The target is a PPC domain-containing protein.

Target sequence: MEYKRSGSDILVRLDKGDKIKECLTELAKAEQIQTGFVSGIGAVDQVELSYFLPEEQKYQTKKFEGSFEVLSLKGTLSIFDKKPHQHLHIILGQEDYSTIGGHLEEARVNITLELDIKVLVNLGVKRETDPDLNIQALKFQDVE

Starting binder sequence: MYLSIVFDEDDRAMLSYRDDDGRVIRTEPLPGATIDDDEDEIYAKLSPADKKLLDKSGGQFIVV

This is the structural model for those sequences.
């Protein structure tokens, strides 16, 4: 992983074998990011996706292996329990031009992945467990 | 300028001073404070100026 910062924007390159959430955790620690947006494009060869099943109130998780184009990677960086947290969704293109996607649990970069991170400052925002949904929801607090 | 409280690999609290873009300007130790302290106890150790800077960021604490 290599990155450069221009003001509140960070351009990131992930390399073959890098894991997306692992690298974003490392970057969020190094740059001490509290809140931000992530977007990216690239290629992955291993991906773990999940879907929330509303009737069962649980996540279904599935692993995929192959050659995938990252058509869309989008989400947020935040803090939960004082630690970096990523909430990411991904859309993957396949060889037959069909797509798969979902909530990203983790993916391994195949060739390269390019990320844009927009750092947000002066927000009273963190994640807390929502007891009704059992998810890590954004909580907005007033700032002075 | 803003302040975040960060905890290093030894769980020691540090003062992280940030510019308006969120870049780290400097880091200073907060002697005697660790991740095991309550956030209110850590806050009470801050100068009045540092309290204002921490409040400006929403009072967040980060493990680094």
């Amino acid at each position: 992983m290599e990155y450069k910062r221009s003001g509140s924007d960070i351009l990131v390159r992930l390399d073959k074998g890098d894991k997306i959430k692992e690298c974003l955790t490392e970057l969020a620690k190094a740059e001490q990011i509290q809140t931000g947006f992530v977007s990216g494009i690239g290629a992955v060869d291993q991906v773990e996706l999940s879907y929330f099943l509303p009737e069962e109130q649980k996540y279904q998780t599935k692993k995929f292996e192959g050659s995938f184009e990252v058509l869309s990677l989008k989400g947020t960086l935040s803090i939960f329990d004082k630690k970096p947290h990523q909430h990411l969704h991904i859309i993957l293109g396949q060889e037959d031009y069909s797509t798969i996607g979902g909530h990203l649990e983790e993916a391994r970069v195949n060739i390269t992945l390019e990320l844009d991170i927009k750092v947000l400052v002066n927000l009273g925002v963190k994640r807390e467990t929502d007891p009704d949904l059992n998810i890590q929801a954004l909580k907005f607090q007033d700032v002075e | 300028m803003y302040l975040s409280i960060v905890f290093d690999e030894d769980d020691r609290a540090m003062l992280s001073y940030r510019d308006d873009d969120g870049r780290v300007i400097r880091t200073e130790p907060l002697p005697g404070a660790t991740i095991d302290d309550d956030e209110d106890e850590i806050y009470a150790k801050l100068s009045p100026a540092d309290k204002k800077l921490l409040d400006k960021s929403g009072g967040q604490f980060i493990v680094v």

All structures and binding effects described here are computed predictions, not measurements.

## Round 1: R18Q and G59Y

Binder R18 lies against target Q32 and hydrogen-bonds to the backbone of target E31 and Q32; binder G59 has no steady partner. Is it true that R18Q and G59Y would leave predicted binding unaffected?

Result: No, it would rise, and this becomes the working design. Q18 only grazes target Q32, and Y59 brushes target Q141. These sparse contacts do not explain the gain.

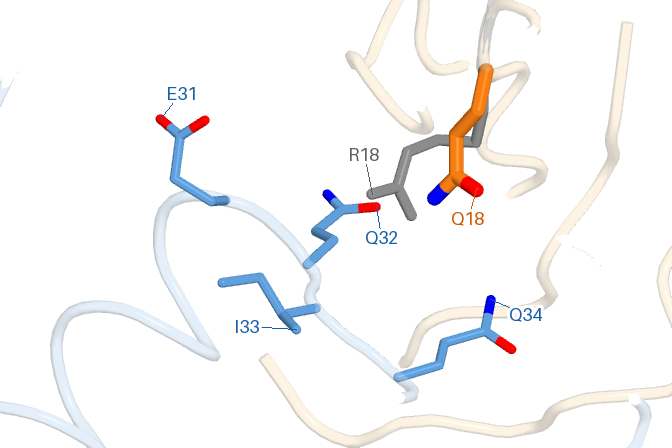
R18Q near target E31, Q32 and Q34, with the old side chain gray, the new one orange and target residues blue. Each close-up shows one of several predicted models, with close polar atoms joined by dashes; the discussion ignores those that don't recur across predictions.

## Round 2: S57Q and I62D

Binder S57 grazes target N122, while binder I62 rests on target Q34 and I79. Is the S57Q, I62D variant predicted to bind more tightly than the working design?

Result: No, less tightly. The binder shifts, D62 hardly reaches target I79, and binder V63 loses its backbone hydrogen bond to target K82. A charged group probably suits this greasy spot poorly, though S57Q may contribute.

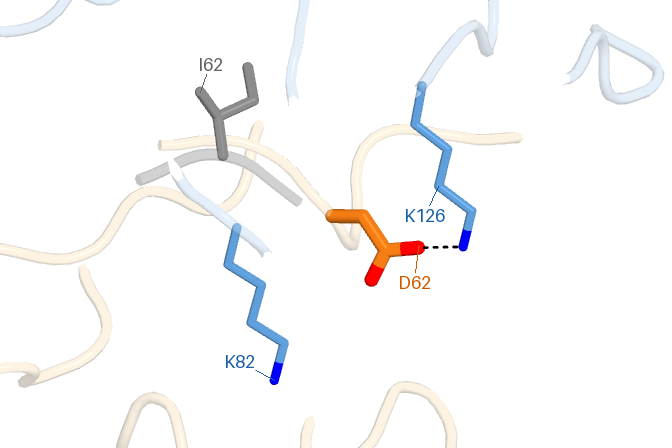
I62D near target K82 and K126, with the old binder laid onto the new pose.

## Round 3: Q18Y, G22R and G58L

Binder Q18 lightly touches target Q32, G22 skims target R5, E31 and V121, and G58 skims target N122 and G124. Do Q18Y, G22R and G58L weaken predicted binding?

Result: Yes, greatly. No reliable pose emerges, so the cause is uncertain. Added bulk or the loss of a flexible loop glycine could be responsible.

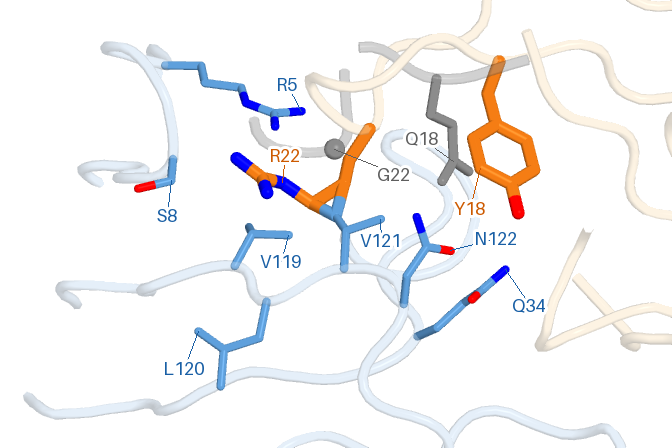
G22R and Q18Y with target R5, Q34, V121 and N122.

## Round 4: S4V and D21S

Binder S4 hydrogen-bonds to target Q34. Binder D21 bonds through its backbone to target R5 and lies against target G7 and S8. What is the predicted effect of S4V and D21S on binding?

Result: Neutral, so neither is kept. V4 cannot make the side-chain bond, but binder E39 gains a salt bridge to target K82, perhaps compensating. S21 retains the old contacts, which seem not to need aspartate.

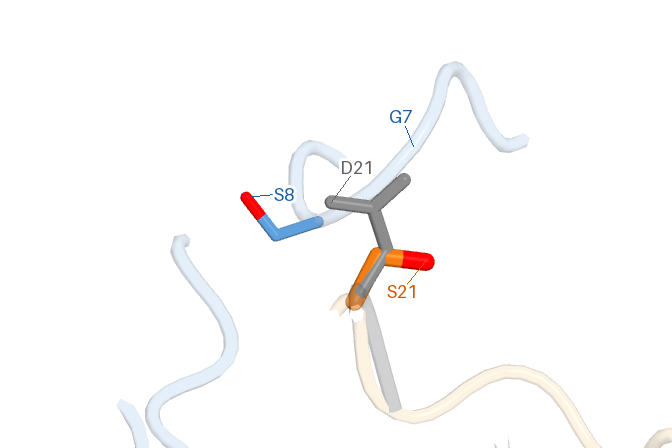
D21S beside target G7 and S8.

## Round 5: Q18T and V24Q

Binder Q18 grazes target Q32, and binder V24 sits against it. Would Q18T and V24Q leave predicted binding unaffected?

Result: No, it would drop sharply. The complex cannot be modelled with confidence, leaving no contacts to show which substitution matters.

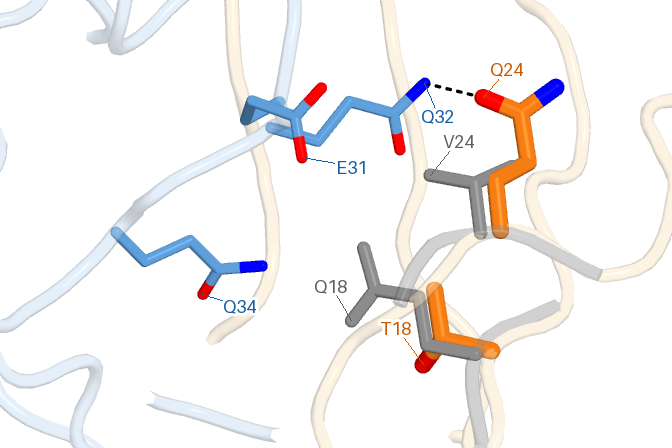
V24Q and Q18T near target E31, Q32 and Q34.

## Round 6: G22R and Q60W

Binder G22 skims target R5, E31 and V121; binder Q60 rests on target Q34. Is the G22R, Q60W variant expected to bind more tightly than the working design?

Result: No, about as tightly, and it is set aside. R22 settles against target V121, while W60 only brushes target Q34. Arginine evidently can fit at 22, which turns suspicion for round 3 toward Q18Y or G58L.

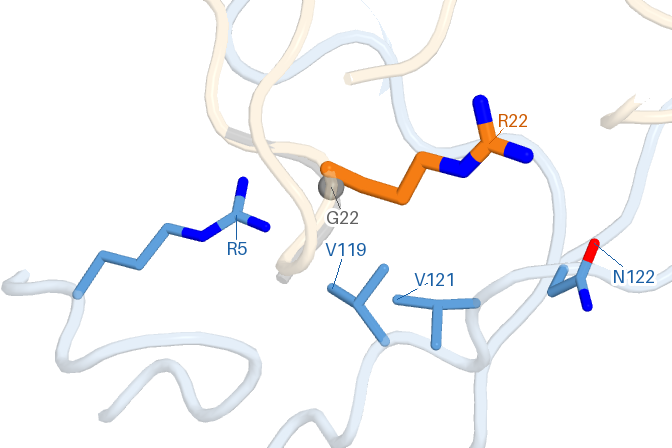
G22R near target R5, V119, V121 and N122.

## Round 7: S16D, Y59A and V63A

Binder S16 hydrogen-bonds to target Q32, and Y59 brushes target Q141. Binder V63 lies against target K82 and K83, sharing a backbone bond with K82. Do S16D, Y59A and V63A weaken modelled binding?

Result: Yes, severely, with no trustworthy pose. Aspartate adds charge and may disrupt the bond at 16, while both alanines remove surface, but the effects cannot be separated.

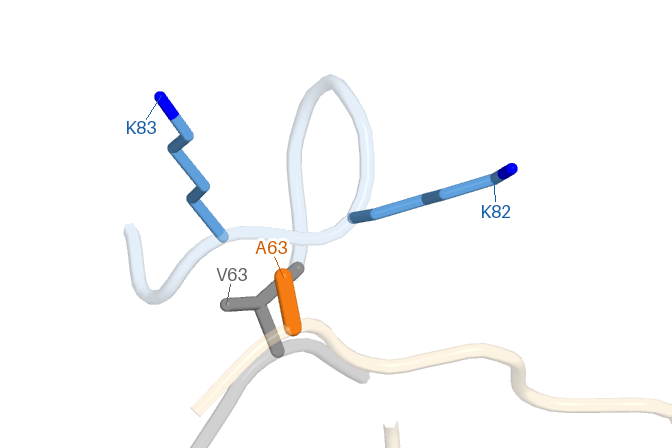
V63A beside target K82 and K83.

## Round 8: V6T, E39D and I62S

Binder V6 and E39 lightly touch target Q32 and K82, respectively, and binder I62 rests on target Q34 and I79. How do V6T, E39D and I62S affect predicted binding?

Result: Negatively. T6 and D39 make only faint contacts. S62 hydrogen-bonds to target Q34 but leaves target I79, suggesting that a polar bond is a poor trade for nonpolar contact here.

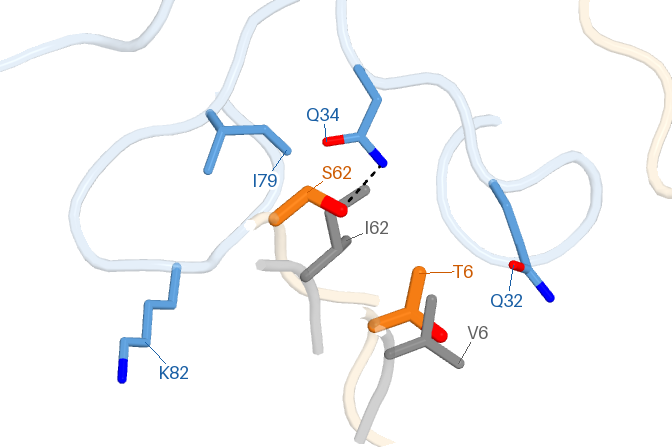
I62S and V6T with target Q32, Q34, I79 and K82.

## Round 9: F7T, D20K and F61G

Binder F7 and F61 both lean on target K82, and binder D20 grazes target V121. Is it true that F7T, D20K and F61G would leave computed binding unaffected?

Result: Yes, essentially, and none is kept. T7 and G61 have no steady partners, and K20 still only grazes target V121. Binder I35 gains a backbone bond to target K82, which may offset the lost rings.

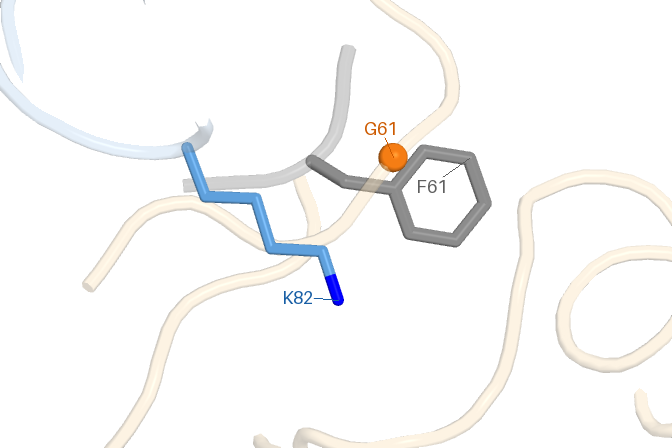
F61G beside target K82.

## Round 10: Y59N and Q60L

Binder Y59 brushes target Q141, and binder Q60 rests on target Q34. Does the Y59N, Q60L variant bind more tightly than the working design in the prediction?

Result: No, just as tightly, so the working design stands. N59 loses touch with the target, while L60 keeps the contact with target Q34. Tyrosine at 59 therefore looks dispensable in this setting.

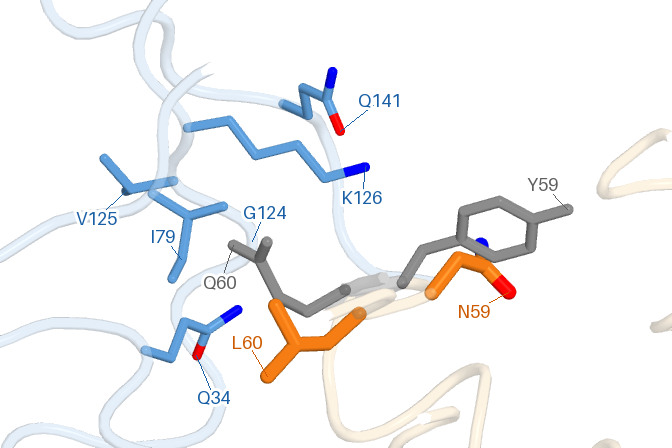
Y59N and Q60L near target Q34, I79, K126 and Q141.

## Round 11: E39D and I62M

Binder E39 barely reaches target K82, and binder I62 rests on target Q34 and I79. Are E39D and I62M predicted to weaken binding?

Result: No, they strengthen it greatly, and both enter the working design. D39 forms a salt bridge with target K82. M62 nestles among target A28, Q32, I33, I79 and P84, where its flexible, unbranched chain probably reaches further than isoleucine. E39D also appeared in the round 8 loss, so methionine is the likelier driver, although the two may cooperate.

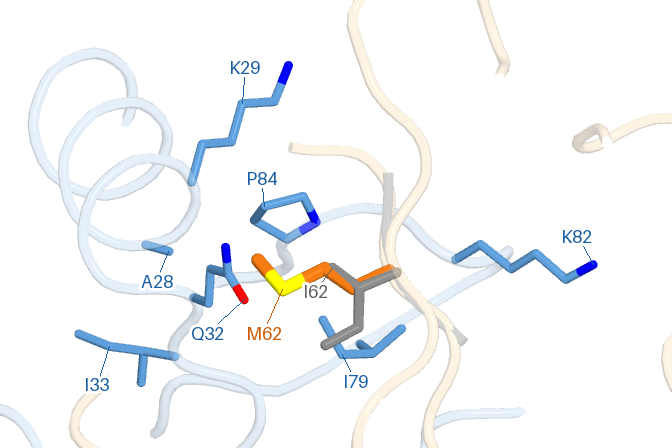
I62M among target A28, Q32, I33, I79 and P84.

## Round 12: V24N and Q60E

Binder V24 sits against target Q32. Binder Q60 rests on target Q34 and hydrogen-bonds to the backbone of target V125. What is the expected effect of V24N and Q60E on binding?

Result: Neutral; neither is adopted. N24 retains only a light touch on target Q32. E60 bonds through its backbone to target Q34 and lies against target I79 and K126, so gains and losses may cancel.

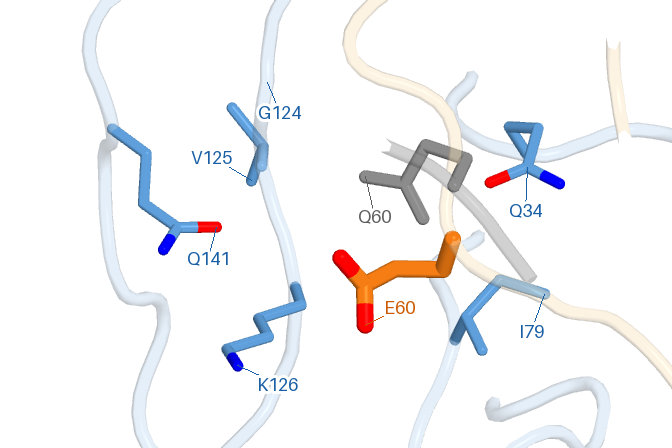
Q60E near target Q34, I79, V125 and K126.

## Round 13: V6I, Q60T and V63S

Binder V6 grazes target Q32, Q60 contacts target Q34 and V125, and V63 lies along target K82 and K83. Would V6I, Q60T and V63S leave predicted binding unaffected?

Result: Yes, essentially, and the working design stays. I6 presses on target Q32, and T60 hydrogen-bonds to target Q34. S63 preserves the backbone bond to target K82 and adds a side-chain one, perhaps replacing valine's lost packing.

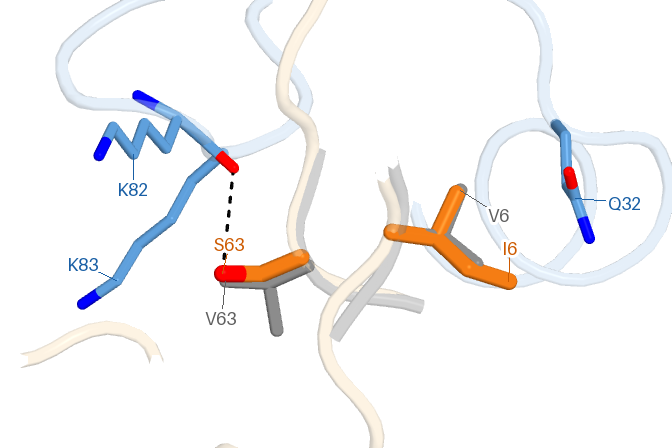
V63S and V6I with target Q32, K82 and K83.

## Round 14: R23W and G58Y

Binder R23 lies against target R5 and bonds to its backbone, despite their like charges. Binder G58 skims target N122, G124, Q141 and V143. Is the R23W, G58Y variant predicted to bind more tightly than the working design?

Result: No, far less tightly. Yet W23 lies against target R5 and G7, and Y58 presses on all four of glycine's neighbours, so the contacts do not explain the loss. As in round 3, the loop may need glycine's backbone freedom at 58.

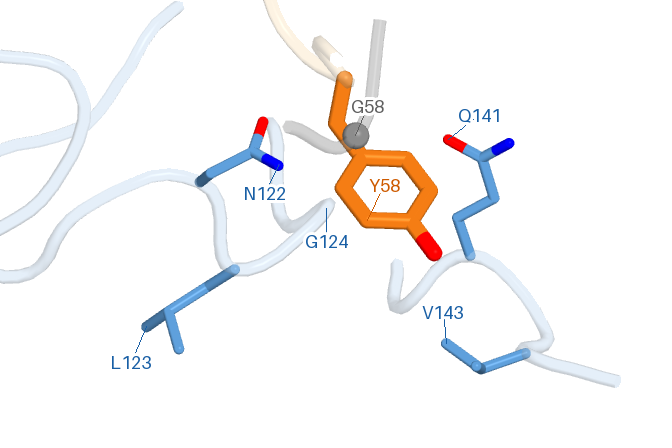
G58Y near target N122, G124, Q141 and V143.

## Round 15: V24E and F61D

Binder V24 sits against target Q32, and binder F61 leans on target K82. Do V24E and F61D weaken computed binding?

Result: Yes, they do. E24 hydrogen-bonds to target Q32 and D61 forms a salt bridge with target K82, but binder M62 loses contact with target A28. The new bonds may not repay the cost of drawing charged groups out of water.

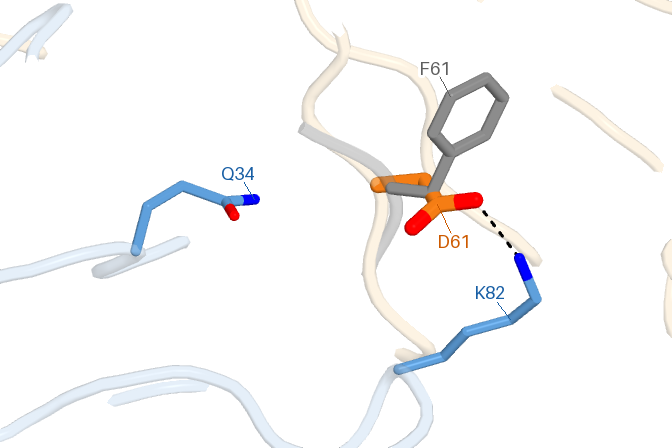
F61D near target Q34 and K82.

## Round 16: S4G, Q60T and M62S

Binder S4 hydrogen-bonds to target Q34, Q60 contacts target Q34 and V125, and M62 fills the pocket beside target I79. What is the predicted effect of S4G, Q60T and M62S on binding?

Result: Negative, and strongly so. G4 has no steady partner, T60 and S62 scarcely touch the target, and binder D39 loses its salt bridge. Emptying the pocket is the likeliest cause, since Q60T and loss of the bond at 4 were each tolerated earlier.

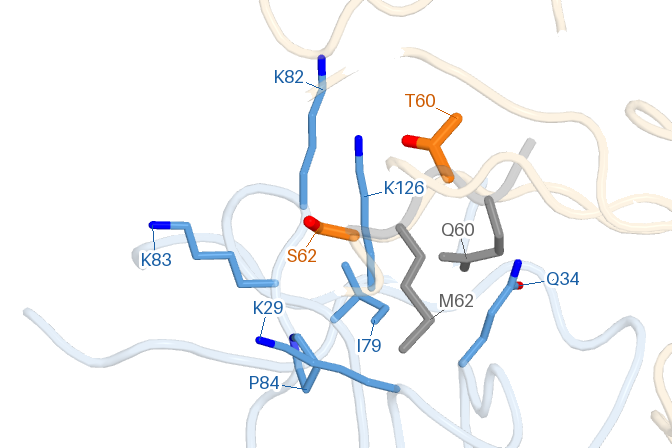
M62S and Q60T with target Q34, I79, K82 and P84.

## Round 17: D21E, R23N and M62F

Binder D21 and R23 both bond to target R5, and D21 also lies against target G7 and S8. Binder M62 occupies the pocket. Is it true that D21E, R23N and M62F would leave modelled binding unaffected?

Result: No, it would drop. E21 and N23 still bond to target R5. F62 touches target Q32, Q34, I79 and K82 but misses A28, I33 and P84, suggesting that a rigid ring fits less well. The other substitutions may share the cost.

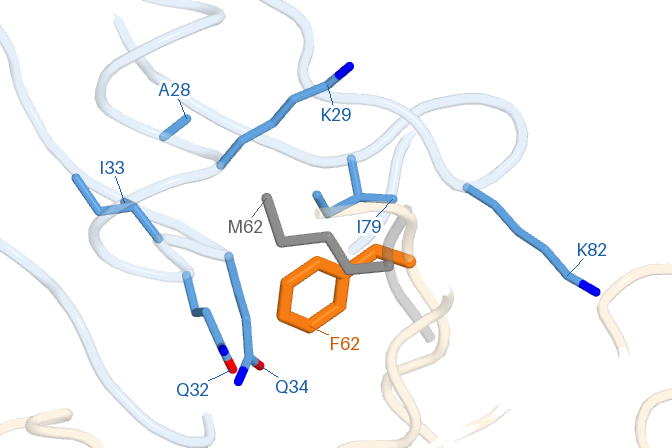
M62F near target A28, Q32, I33, Q34, I79 and K82.

## Round 18: V6I, V24A and Q60T

Binder V6 grazes target Q32, V24 sits against it, and Q60 contacts target Q34 and V125. Is the V6I, V24A, Q60T variant expected to bind more tightly than the working design?

Result: No, about as tightly, and it is not kept. T60 stays against target Q34. I6 gains contact with target Q32 as A24 gives some up, plausibly an even exchange.

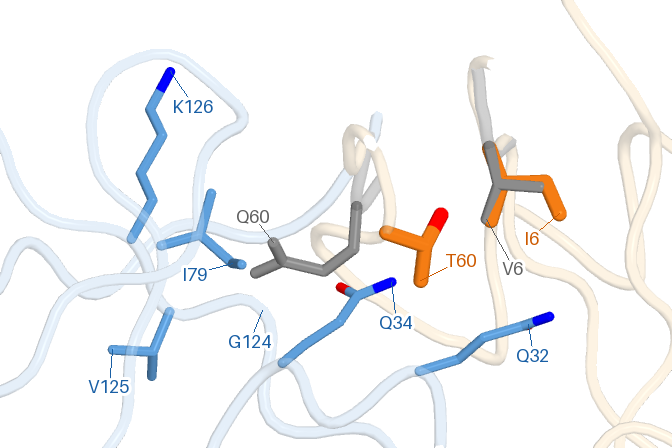
Q60T and V6I with target Q32, Q34, I79 and V125.

## Round 19: Y2H, S4T and Q60T

Binder Y2 rests on target N122, S4 hydrogen-bonds to target Q34, and Q60 contacts target Q34 and V125. Do Y2H, S4T and Q60T weaken predicted binding?

Result: No, they strengthen it, and all are kept. H2 lies against target V121 and N122 and hydrogen-bonds to N122. T4 keeps the bond to target Q34, while T60 adds a backbone bond to Q34 and contact with target I79. Q60T brought no gain in earlier combinations, so Y2H or S4T may matter, but neither is isolated.

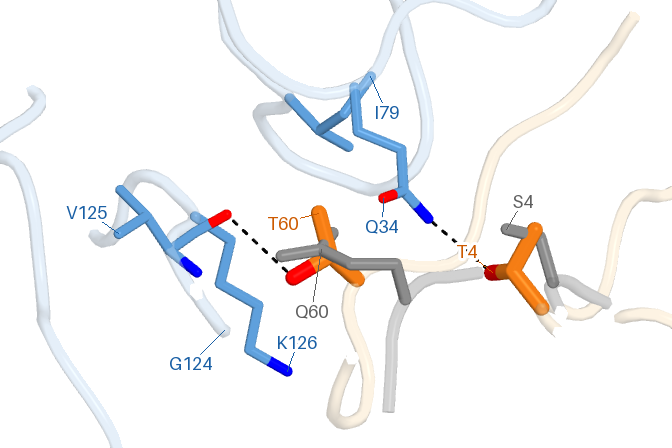
Q60T and S4T with target Q34, I79, V125 and K126.

## What the predictions favor

The best design overall comes from round 19 and carries Y2H, S4T, R18Q, E39D, G59Y, Q60T and I62M. It is confidently modelled and predicted to bind far better than the starting binder.

Final binder sequence: MHLTIVFDEDDRAMLSYQDDDGRVIRTEPLPGATIDDDDDEIYAKLSPADKKLLDKSGYTFMVV

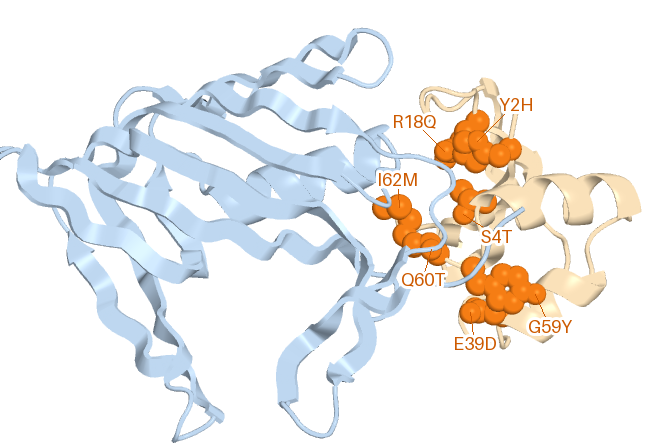
The final complex, with the target pale blue, the binder pale orange and side chains that differ from the start shown as orange spheres.

The predictions favor a flexible nonpolar side chain, methionine, at binder position 62, against target Q32 and I79. They also favor aspartate at 39, which in the final model pairs with target K82 and K126. Around these sit hydrogen-bonding side chains: histidine at 2 for target N122, threonine at 4 for target Q34, and serine at 16 for target Q32. Binder positions 21, 60 and 63 supply backbone bonds to target R5, Q34 and K82, respectively, and each accepts more than one side chain.

The models argue against aspartate, serine or phenylalanine at binder position 62, bulky replacements for G58, tyrosine or threonine at 18, and paired acids at 24 and 61. Each warning comes from combined substitutions, so the evidence is firmest where the pattern repeats, as it does at 62.